Engineer: How does an antibody grip a surface that mixes aromatic and aliphatic side chains on strands with charged and polar ones on loops? It has to cover the greasy parts while giving buried polar groups new partners. Our target is a cupin type-2 domain-containing protein from Alistipes sp.

Target sequence: MERTKAYKYLALASGFRNAKAEPFEVTVEPNDQPIHLNTHPDQEFNLVLVGSLQLQIAGNDIILNEGDSIYFDASKPHGMKALNNKNVKFLAIII

Starting antibody Fv: VH: EVQLVESGGGLVQPGGSLRLSCAASGFTFTDFDMHWVRQAPGKGLEWVASIDPDDDSTSYADSVKGRFTISADTSKNTAYLQMNSLRAEDTAVYYCARGGPGYPPTGNSLAYWGQGTLVTVSS VL: DIQMTQSPSSLSASVGDRVTITCRASQSRVRYVAWYQQKPGKAPKLLIYSTISLQSGVPSRFSGSRSGTDFTLTISSLQPEDFATYYCQQEKSEPWTFGQGTKVEIK

Structure prediction before any mutation:
Amino acid sequence: MERTKAYKYLALASGFRNAKAEPFEVTVEPNDQPIHLNTHPDQEFNLVLVGSLQLQIAGNDIILNEGDSIYFDASKPHGMKALNNKNVKFLAIII
Amino acid sequence: EVQLVESGGGLVQPGGSLRLSCAASGFTFTDFDMHWVRQAPGKGLEWVASIDPDDDSTSYADSVKGRFTISADTSKNTAYLQMNSLRAEDTAVYYCARGGPGYPPTGNSLAYWGQGTLVTVSS
Amino acid sequence: DIQMTQSPSSLSASVGDRVTITCRASQSRVRYVAWYQQKPGKAPKLLIYSTISLQSGVPSRFSGSRSGTDFTLTISSLQPEDFATYYCQQEKSEPWTFGQGTKVEIK
Repeated sequence: MERTKAYKYLALASGFRNAKAEPFEVTVEPNDQPIHLNTHPDQEFNLVLVGSLQLQIAGNDIILNEGDSIYFDASKPHGMKALNNKNVKFLAIII
Repeated sequence: EVQLVESGGGLVQPGGSLRLSCAASGFTFTDFDMHWVRQAPGKGLEWVASIDPDDDSTSYADSVKGRFTISADTSKNTAYLQMNSLRAEDTAVYYCARGGPGYPPTGNSLAYWGQGTLVTVSS
Repeated sequence: DIQMTQSPSSLSASVGDRVTITCRASQSRVRYVAWYQQKPGKAPKLLIYSTISLQSGVPSRFSGSRSGTDFTLTISSLQPEDFATYYCQQEKSEPWTFGQGTKVEIK
């Protein structure tokens, strides 16, 4: 996964044909930019593996620490930022 | 303002070589992938190559592997396409374009394009 | 490689018409597409990314949707400046592949 610098993605199940859920390992590096809001179809589950994540989703501002998870409608505006000037790593599953 | 300016196109004989340049400005060069996309006269778009200027990782379409080399010079904010062993079917307008960033699972939308530079491969 | 099959290849329409262009992905793992507009002699211009997201500066009459492996670009009320060729592009994996294009012409 090397197509975007704001987030780095590693596909975790690329060998499974016709997967209905797509799991990724996502790394977000700290930066001083405002959170970029995105939309895309499908639903998204995130589980924080390392570090702390700030998630803005549908106008809500949520902090996720290691072991915290969230499930949301990805067609709503959402964006993520690493906290505490450290990388955050989380599992993302797109359904 | 994001700007991409291609140069280096021209007329070249089959088997010849040509180097294209894409001068970039208005953004942090190492934050985005750079792409070359070509369009043969009257035809559609064909992705050619990409580079991540941050770590120099590259990818190529099968039609150009072994003949074309994409590179980037971060001190000049410029991407290059070295084209060797050119064939008539390489005749096209060559565009550089900026990919990313996106948040999952957008892989590669090309928001900014240069004006294109024409490469003609003909005897 | 992922193939994107675009339909129709061309269409004629009048100003004010609702125009629909479809791309079908050859693989069900394609979830997202981008849509581009290209006028003669010009570079492509990004309209829609991530299937549904409108690029900055693009009029709201453009929209995108997905149903299974079918991806649709809709122009709700065609304007004179919308006569162009439109391309879809899959956003799943390299090689980044485009549809063959749809030419929208004045009736």

Analyst: All structures and outcomes here are computed, and none has been tested experimentally. H: and L: mark the heavy and light chains, each numbered sequentially, and unprefixed residues belong to the target. The starting design is the current lead.

Engineer: Does H:aspartate 33 to tyrosine, with L:tyrosine 32 to arginine, damage binding?

Analyst: It does; predicted binding suffers badly. In the lead, H:Asp33 forms a salt bridge with Lys5, while L:Tyr32 lies against His40 and Pro41 and hydrogen-bonds to His40, Asp42 and the Pro41 backbone. The variant has no reliable placement, so its contacts are unknown. Losing the charge pair, the ring or both could explain that.

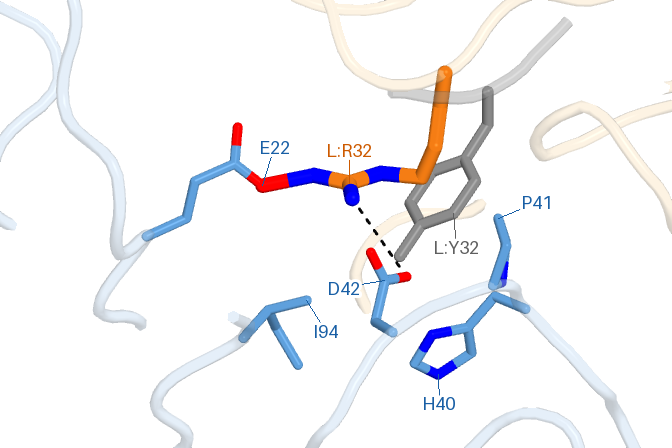
L:tyrosine 32 to arginine near His40, Pro41 and Asp42, with the old side chain gray, the new one orange and target residues blue. Dashes in these pictures mark polar contacts in a single prediction; only those that persist from model to model count as bonds in the text.

Engineer: Does that same L:tyrosine 32 to arginine, paired with H:glycine 102 to proline, strengthen or weaken the complex?

Analyst: It greatly weakens the modelled complex, again leaving no trustworthy pose. H:Gly102 makes a backbone hydrogen bond to Tyr9, which proline could disturb by constraining the loop. The shared arginine is also a suspect, though neither variant isolates it.

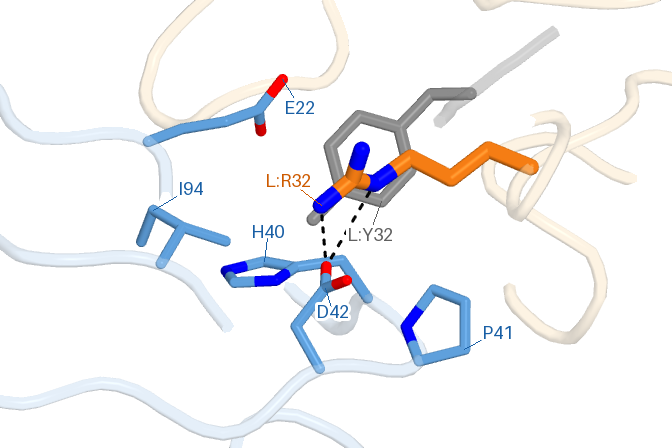
L:tyrosine 32 to arginine beside Glu22, His40, Pro41 and Asp42.

Engineer: How is the favourability of binding affected by H:threonine 30 to isoleucine, H:aspartate 33 to alanine, L:serine 28 to alanine and L:arginine 31 to valine?

Analyst: It is predicted to fall steeply, and the docking becomes uncertain. In the lead, both heavy-chain residues engage Lys5, L:Ser28 hydrogen-bonds to Asn18, and L:Arg31 pairs with Glu22 and Asp42. Nonpolar side chains cannot form those salt bridges, a likely part of the cost.

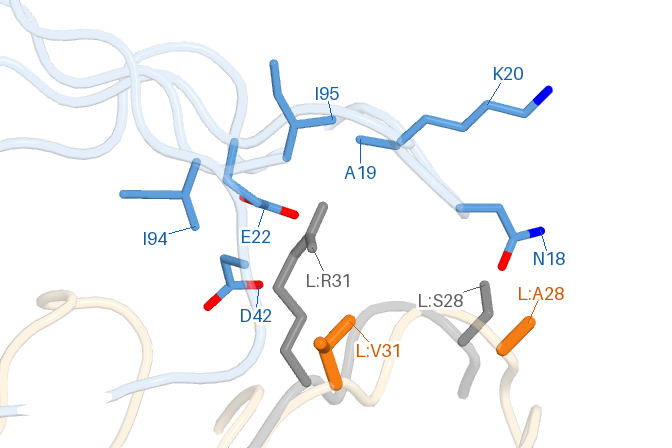
L:arginine 31 to valine and L:serine 28 to alanine near Asn18, Lys20, Glu22 and Asp42.

Engineer: Is binding harmed by H:aspartate 31 to tryptophan, H:proline 101 to glutamate, H:proline 104 to threonine and H:threonine 106 to leucine?

Analyst: It isn't; predicted binding improves, and this becomes the current lead. The old residues offer fleeting contact at most. Now H:Trp31 covers Arg3, Thr4 and Lys5, and in CDR-H3, H:Glu101 rests on His36 with a backbone hydrogen bond to Asn38. H:Thr104 touches Asn38 and bonds to Tyr9 through its backbone, while H:Leu106 settles against Glu22, Phe24 and Ile94.

L:Tyr49 also gains a hydrogen bond to Asn38, though L:Arg31 lets go of Ile94. Covering unused surface plausibly helps, but the credit belongs to the set.

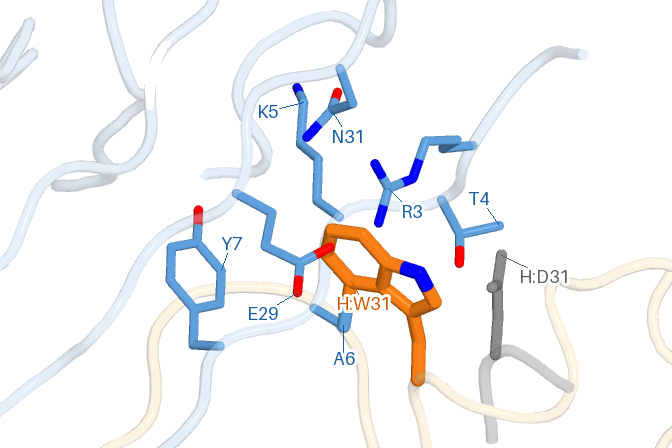
H:aspartate 31 to tryptophan alongside Arg3, Thr4 and Lys5.

Engineer: Is the complex stronger or weaker with H:phenylalanine 27 to proline, H:glycine 102 to phenylalanine, H:leucine 106 to phenylalanine and L:tyrosine 49 to tryptophan?

Analyst: Much weaker, by prediction. H:Phe106 keeps only Phe24, L:Trp49 touches Asn38 without the hydrogen bond, and H:Phe102 loses glycine's glancing contacts. Neither residue at H:27 engages the target. H:Tyr103 also loses packing against Val26 and Glu44, suggesting that the added bulk unsettles CDR-H3.

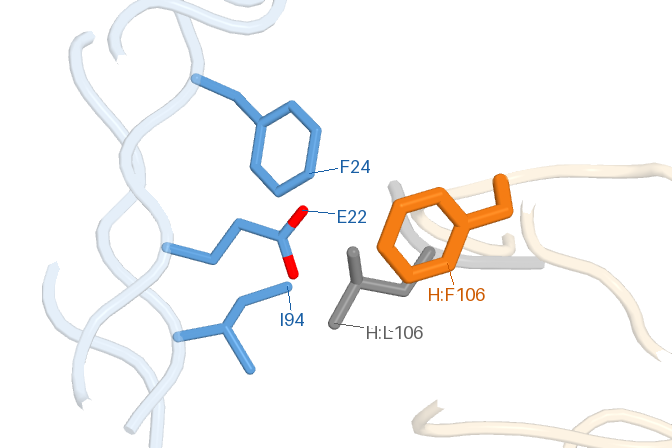
H:leucine 106 to phenylalanine beside Glu22, Phe24 and Ile94.

Engineer: What happens to favourability with H:threonine 28 to leucine and H:tyrosine 103 to methionine?

Analyst: The computed favourability drops sharply. H:28 only grazes the target either way. H:Tyr103, however, nestles among Tyr7, Tyr9, Val26, His78, Met80 and Phe90 and hydrogen-bonds to Glu44. Methionine reaches just Tyr7 and Gly79, and neighbouring loop residues lose their backbone bonds. The pocket seems to suit a ring with a polar tip.

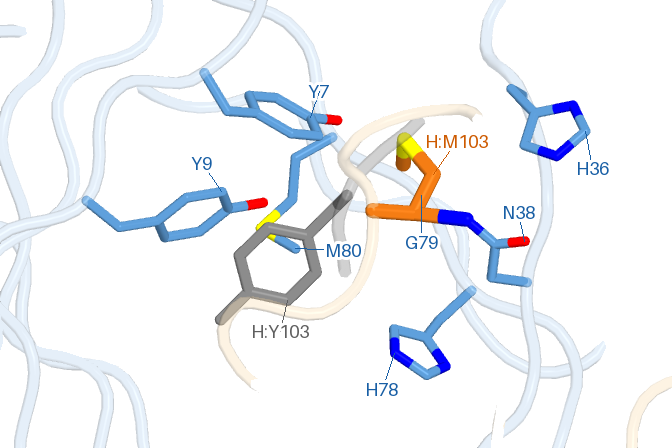
H:tyrosine 103 to methionine among Tyr7, Tyr9, His78 and Met80.

Engineer: Do H:threonine 104 to histidine and L:serine 53 to histidine hurt binding?

Analyst: They do, severely, in the prediction, and no dependable pose emerges. H:Thr104 sits against Asn38 and bonds to Tyr9, while L:Ser53 hydrogen-bonds to Thr39. A ring may be too large at either spot.

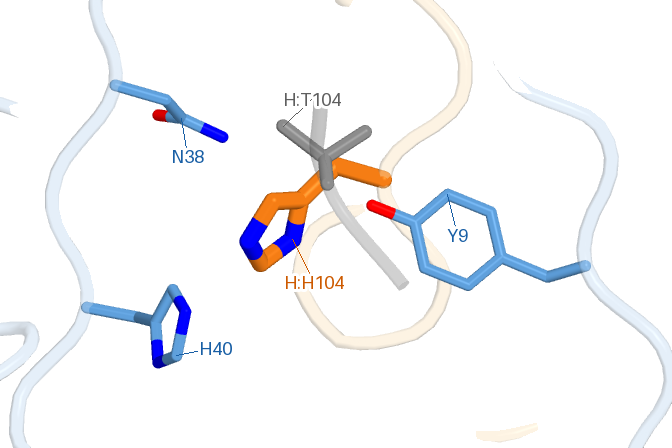
H:threonine 104 to histidine near Tyr9, Asn38 and His40.

Engineer: Do H:phenylalanine 27 to asparagine and H:phenylalanine 32 to tryptophan strengthen or weaken the complex?

Analyst: Neither; predicted binding is about level, so the lead stays. H:27 remains out of contact, and H:32 trades packing on Thr4 for a light brush with Lys5 and Ala6. A new hydrogen bond from H:Asn77 to Arg3 may offset losses that include the H:Glu101 bond to Asn38.

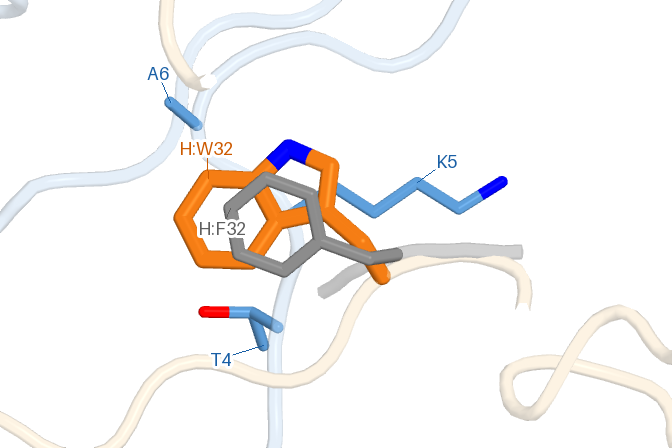
H:phenylalanine 32 to tryptophan beside Thr4, Lys5 and Ala6.

Engineer: How does favourability respond to L:tyrosine 32 to methionine and L:serine 53 to asparagine?

Analyst: It is expected to go far down, with no credible docking. Methionine lacks the ring and hydroxyl that L:Tyr32 presents to His40, Pro41 and Asp42. Asparagine may also fit Thr39 less well than serine does.

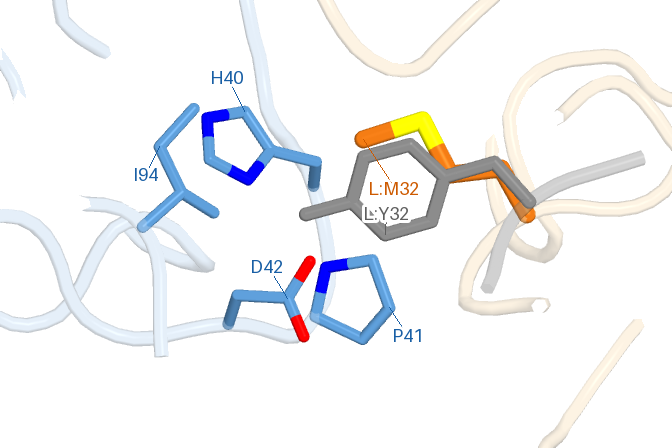
L:tyrosine 32 to methionine near His40, Pro41 and Asp42.

Engineer: Is there damage from H:leucine 106 to arginine and L:tyrosine 49 to arginine?

Analyst: Yes, predicted binding suffers greatly. H:Arg106 abandons Glu22, Phe24 and Ile94 to hydrogen-bond with His40. L:Arg49 still bonds to Asn38 but no longer packs there, and H:Glu101 loses His36 and Asn38. The new polar contacts apparently cannot repay the lost packing.

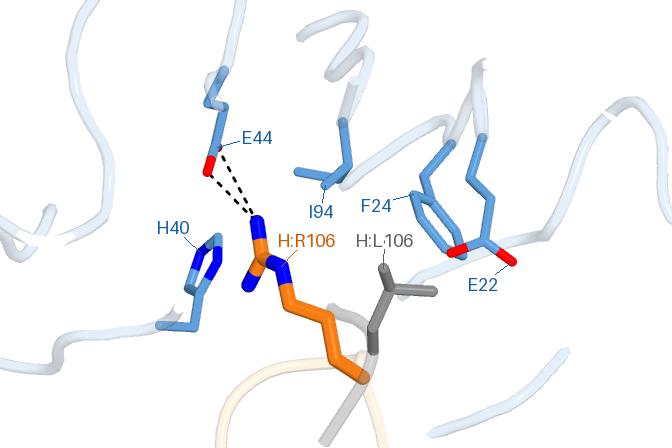
H:leucine 106 to arginine among Glu22, Phe24, His40 and Ile94.

Engineer: Does the complex gain or lose strength with H:glutamate 101 to histidine, H:tyrosine 103 to leucine, L:arginine 31 to lysine and L:serine 50 to valine?

Analyst: It loses a great deal in the model, and its pose is unreliable. These positions normally meet His36, the aromatic pocket, the Glu22 and Asp42 pair, and His40, respectively. Leucine cannot supply tyrosine's bond to Glu44, and lysine keeps arginine's charge without its broad hydrogen-bonding head. Any of the four could contribute.

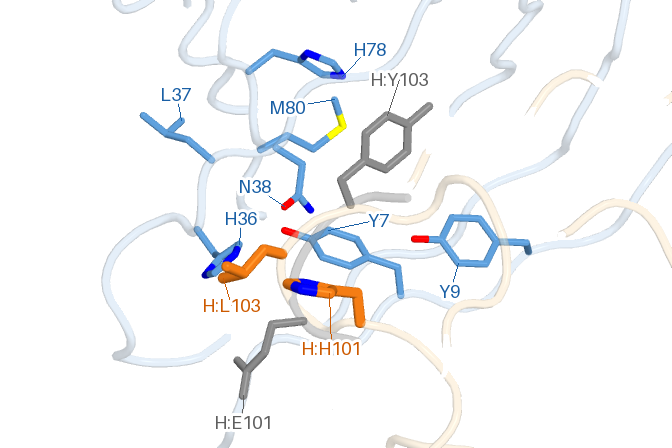
H:tyrosine 103 to leucine and H:glutamate 101 to histidine, overlaid on the lead's pose near Tyr7, Tyr9, His36 and Asn38.

Engineer: Which way does favourability move with H:phenylalanine 32 to serine and H:proline 105 to glycine?

Analyst: Far downward, as computed. H:Ser32 hydrogen-bonds to Thr4 instead of packing on it. H:Pro105 lies against Tyr9, Phe24 and Ile94, whereas glycine only skims Tyr9. Nearby contacts reshuffle, with H:Glu101 losing its hold. Proline probably supplies both nonpolar surface and loop stiffness.

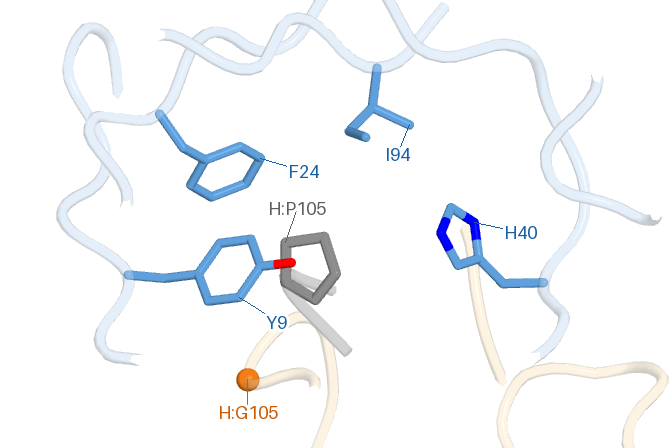
H:proline 105 to glycine near Tyr9, Phe24, His40 and Ile94.

Engineer: Do H:aspartate 54 to glycine and L:lysine 92 to arginine damage binding?

Analyst: They don't; predicted binding improves, making this the current lead. H:54 gives up a marginal contact with Lys8, and L:Arg92 keeps the salt bridge to Glu22. Packing appears elsewhere: H:Trp31 on Asn31, H:Asp52 on Lys5 and H:Pro105 on His40. The gain may be indirect, since the replaced residues' own contacts don't explain it.

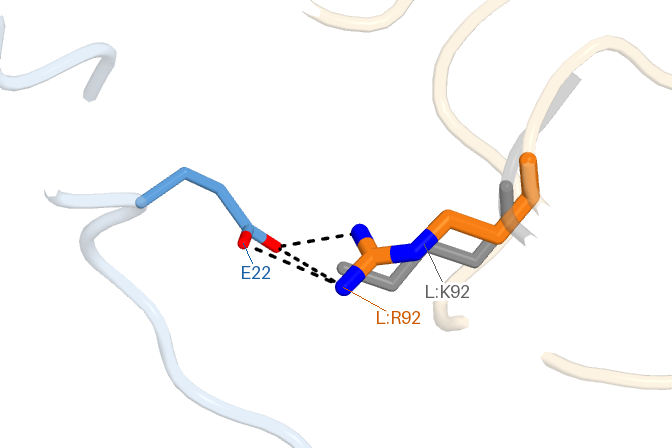
L:lysine 92 to arginine beside Glu22.

Engineer: Do H:phenylalanine 29 to isoleucine and H:threonine 30 to serine tighten or loosen the complex?

Analyst: They are predicted to tighten it, and both pass into the current lead. H:29 makes no lasting target contact either way. H:Ser30 keeps threonine's bond to the Arg3 backbone and adds a backbone-to-backbone bond with Lys5. H:Asp33 now packs on Lys5 too, although H:Trp31 leaves Asn31. The pair may let CDR-H1 sit closer to the target's N-terminal stretch.

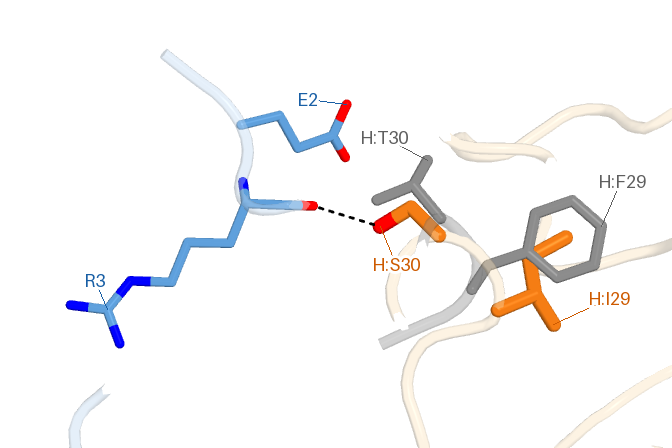
H:threonine 30 to serine and H:phenylalanine 29 to isoleucine near Glu2 and Arg3.

Engineer: How is favourability affected by H:glycine 54 to isoleucine and H:leucine 106 to alanine?

Analyst: It goes down in the prediction. H:Ile54 packs on Thr4 and Lys5, where glycine only grazes Thr4, but H:Asp33 and H:Asp52 lose their packing on Lys5. H:Ala106 retains Phe24 alone. Isoleucine may crowd the aspartates, while alanine looks too short to span leucine's patch.

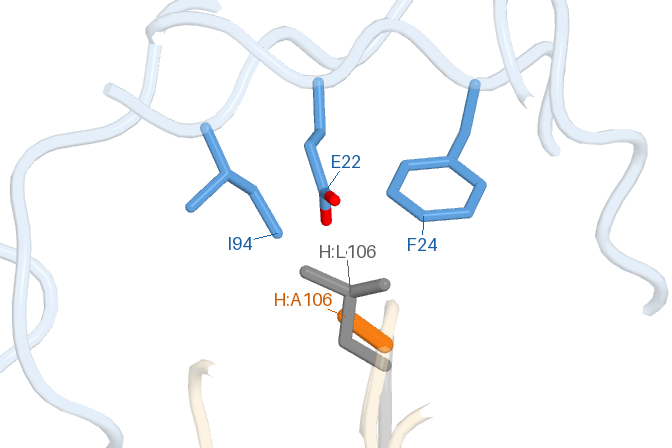
H:leucine 106 to alanine beside Glu22, Phe24 and Ile94.

Engineer: Is binding impaired by H:aspartate 52 to phenylalanine and L:serine 50 to aspartate?

Analyst: It is; predicted binding suffers heavily, with no convincing placement. Phenylalanine cannot keep the H:Asp52 salt bridge to Lys5. L:Ser50 rests against His40, where a carboxylate may be costly to bury.

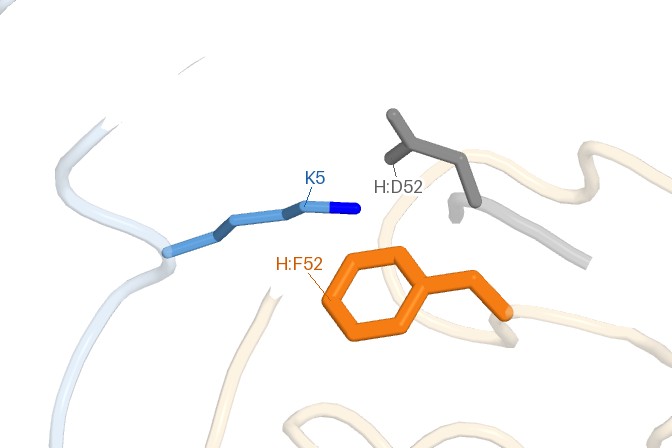
H:aspartate 52 to phenylalanine beside Lys5.

Engineer: Is the complex strengthened or weakened by L:tyrosine 32 to isoleucine, L:tyrosine 49 to valine, L:serine 50 to alanine and L:serine 53 to leucine?

Analyst: Greatly weakened in the model, which finds no secure pose. All four replacements remove hydroxyls facing the loop from Asn38 to Asp42. L:Tyr32, L:Tyr49 and L:Ser53 hydrogen-bond to that loop, so aliphatic replacements probably leave it short of partners.

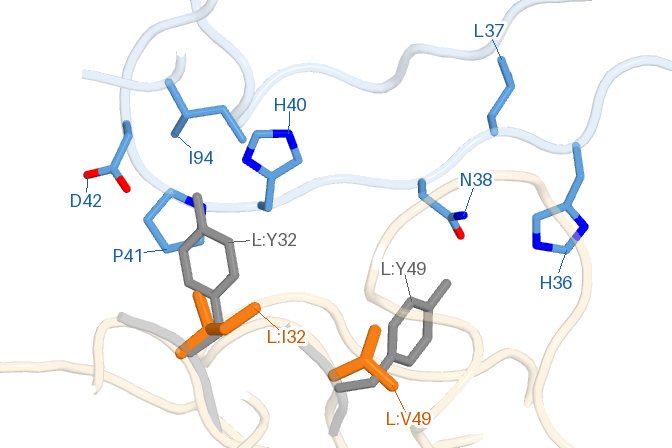
L:tyrosine 32 to isoleucine and L:tyrosine 49 to valine, overlaid on the lead's pose near Asn38, His40, Pro41 and Asp42.

Engineer: What do H:aspartate 52 to phenylalanine and L:tyrosine 49 to threonine do to favourability?

Analyst: They lower the predicted favourability sharply. H:Phe52 touches Lys5 without a salt bridge, and L:Thr49 no longer reaches Asn38. H:Ser30 also loses its bond to Arg3. Contact alone seems a poor substitute for charge pairing, though the shortened L:49 may share the blame.

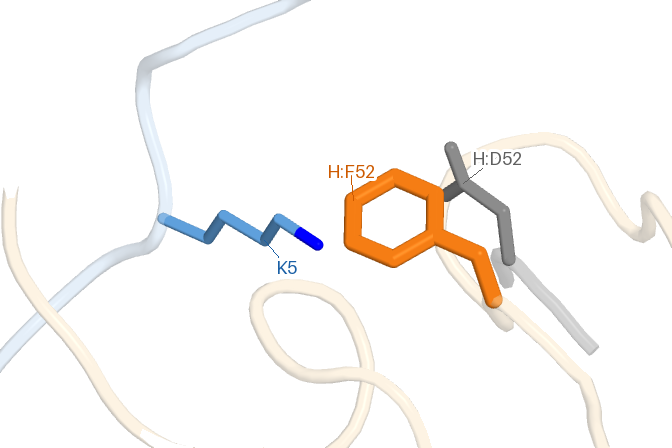
H:aspartate 52 to phenylalanine next to Lys5.

Engineer: Which design comes out best overall?

Analyst: The lead carrying H:Ile29, H:Ser30, H:Trp31, H:Gly54, H:Glu101, H:Thr104, H:Leu106 and L:Arg92. Its predicted binding is far better than the start's, with a confidently modelled interface.

Final sequences: VH: EVQLVESGGGLVQPGGSLRLSCAASGFTISWFDMHWVRQAPGKGLEWVASIDPGDDSTSYADSVKGRFTISADTSKNTAYLQMNSLRAEDTAVYYCARGGEGYTPLGNSLAYWGQGTLVTVSS VL: DIQMTQSPSSLSASVGDRVTITCRASQSRVRYVAWYQQKPGKAPKLLIYSTISLQSGVPSRFSGSRSGTDFTLTISSLQPEDFATYYCQQERSEPWTFGQGTKVEIK

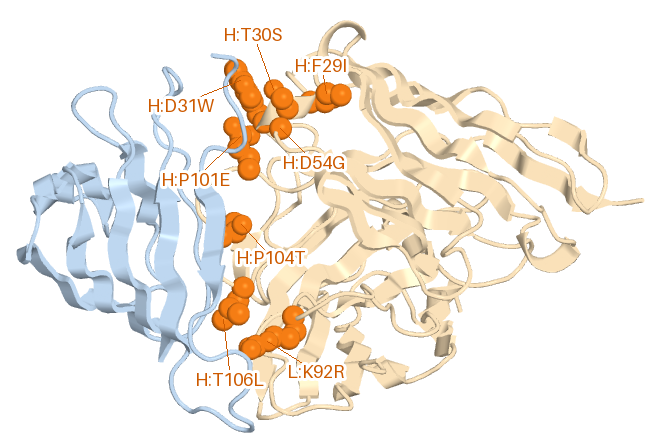
The whole final complex, with the target pale blue, the binder pale orange and side chains that differ from the start as orange spheres.

Engineer: So what does this target want from a binder?

Analyst: Replacements come in groups, so single-position preferences are inferences. The predictions favor H:Tyr103 filling the aromatic pocket and bonding to Glu44, with H:Pro105 and H:Leu106 covering the strand surface around Ile94. H:Glu101 and H:Thr104 add backbone bonds to Asn38 and Tyr9.

Around that core, they favor complementary charges: H:Asp33 and H:Asp52 for Lys5, and L:Arg31, L:Arg66 and L:Arg92 for Glu22 and Asp42. The N-terminal stretch suits a small H:Ser30 beside a broad H:Trp31. The loop from Asn38 to Asp42 suits tyrosines at L:32 and L:49 and serines at L:50 and L:53.

They argue against stripping those charges and hydroxyls, adding bulk at H:102 or H:104, removing the H:105 proline, or making H:106 tiny, aromatic or charged.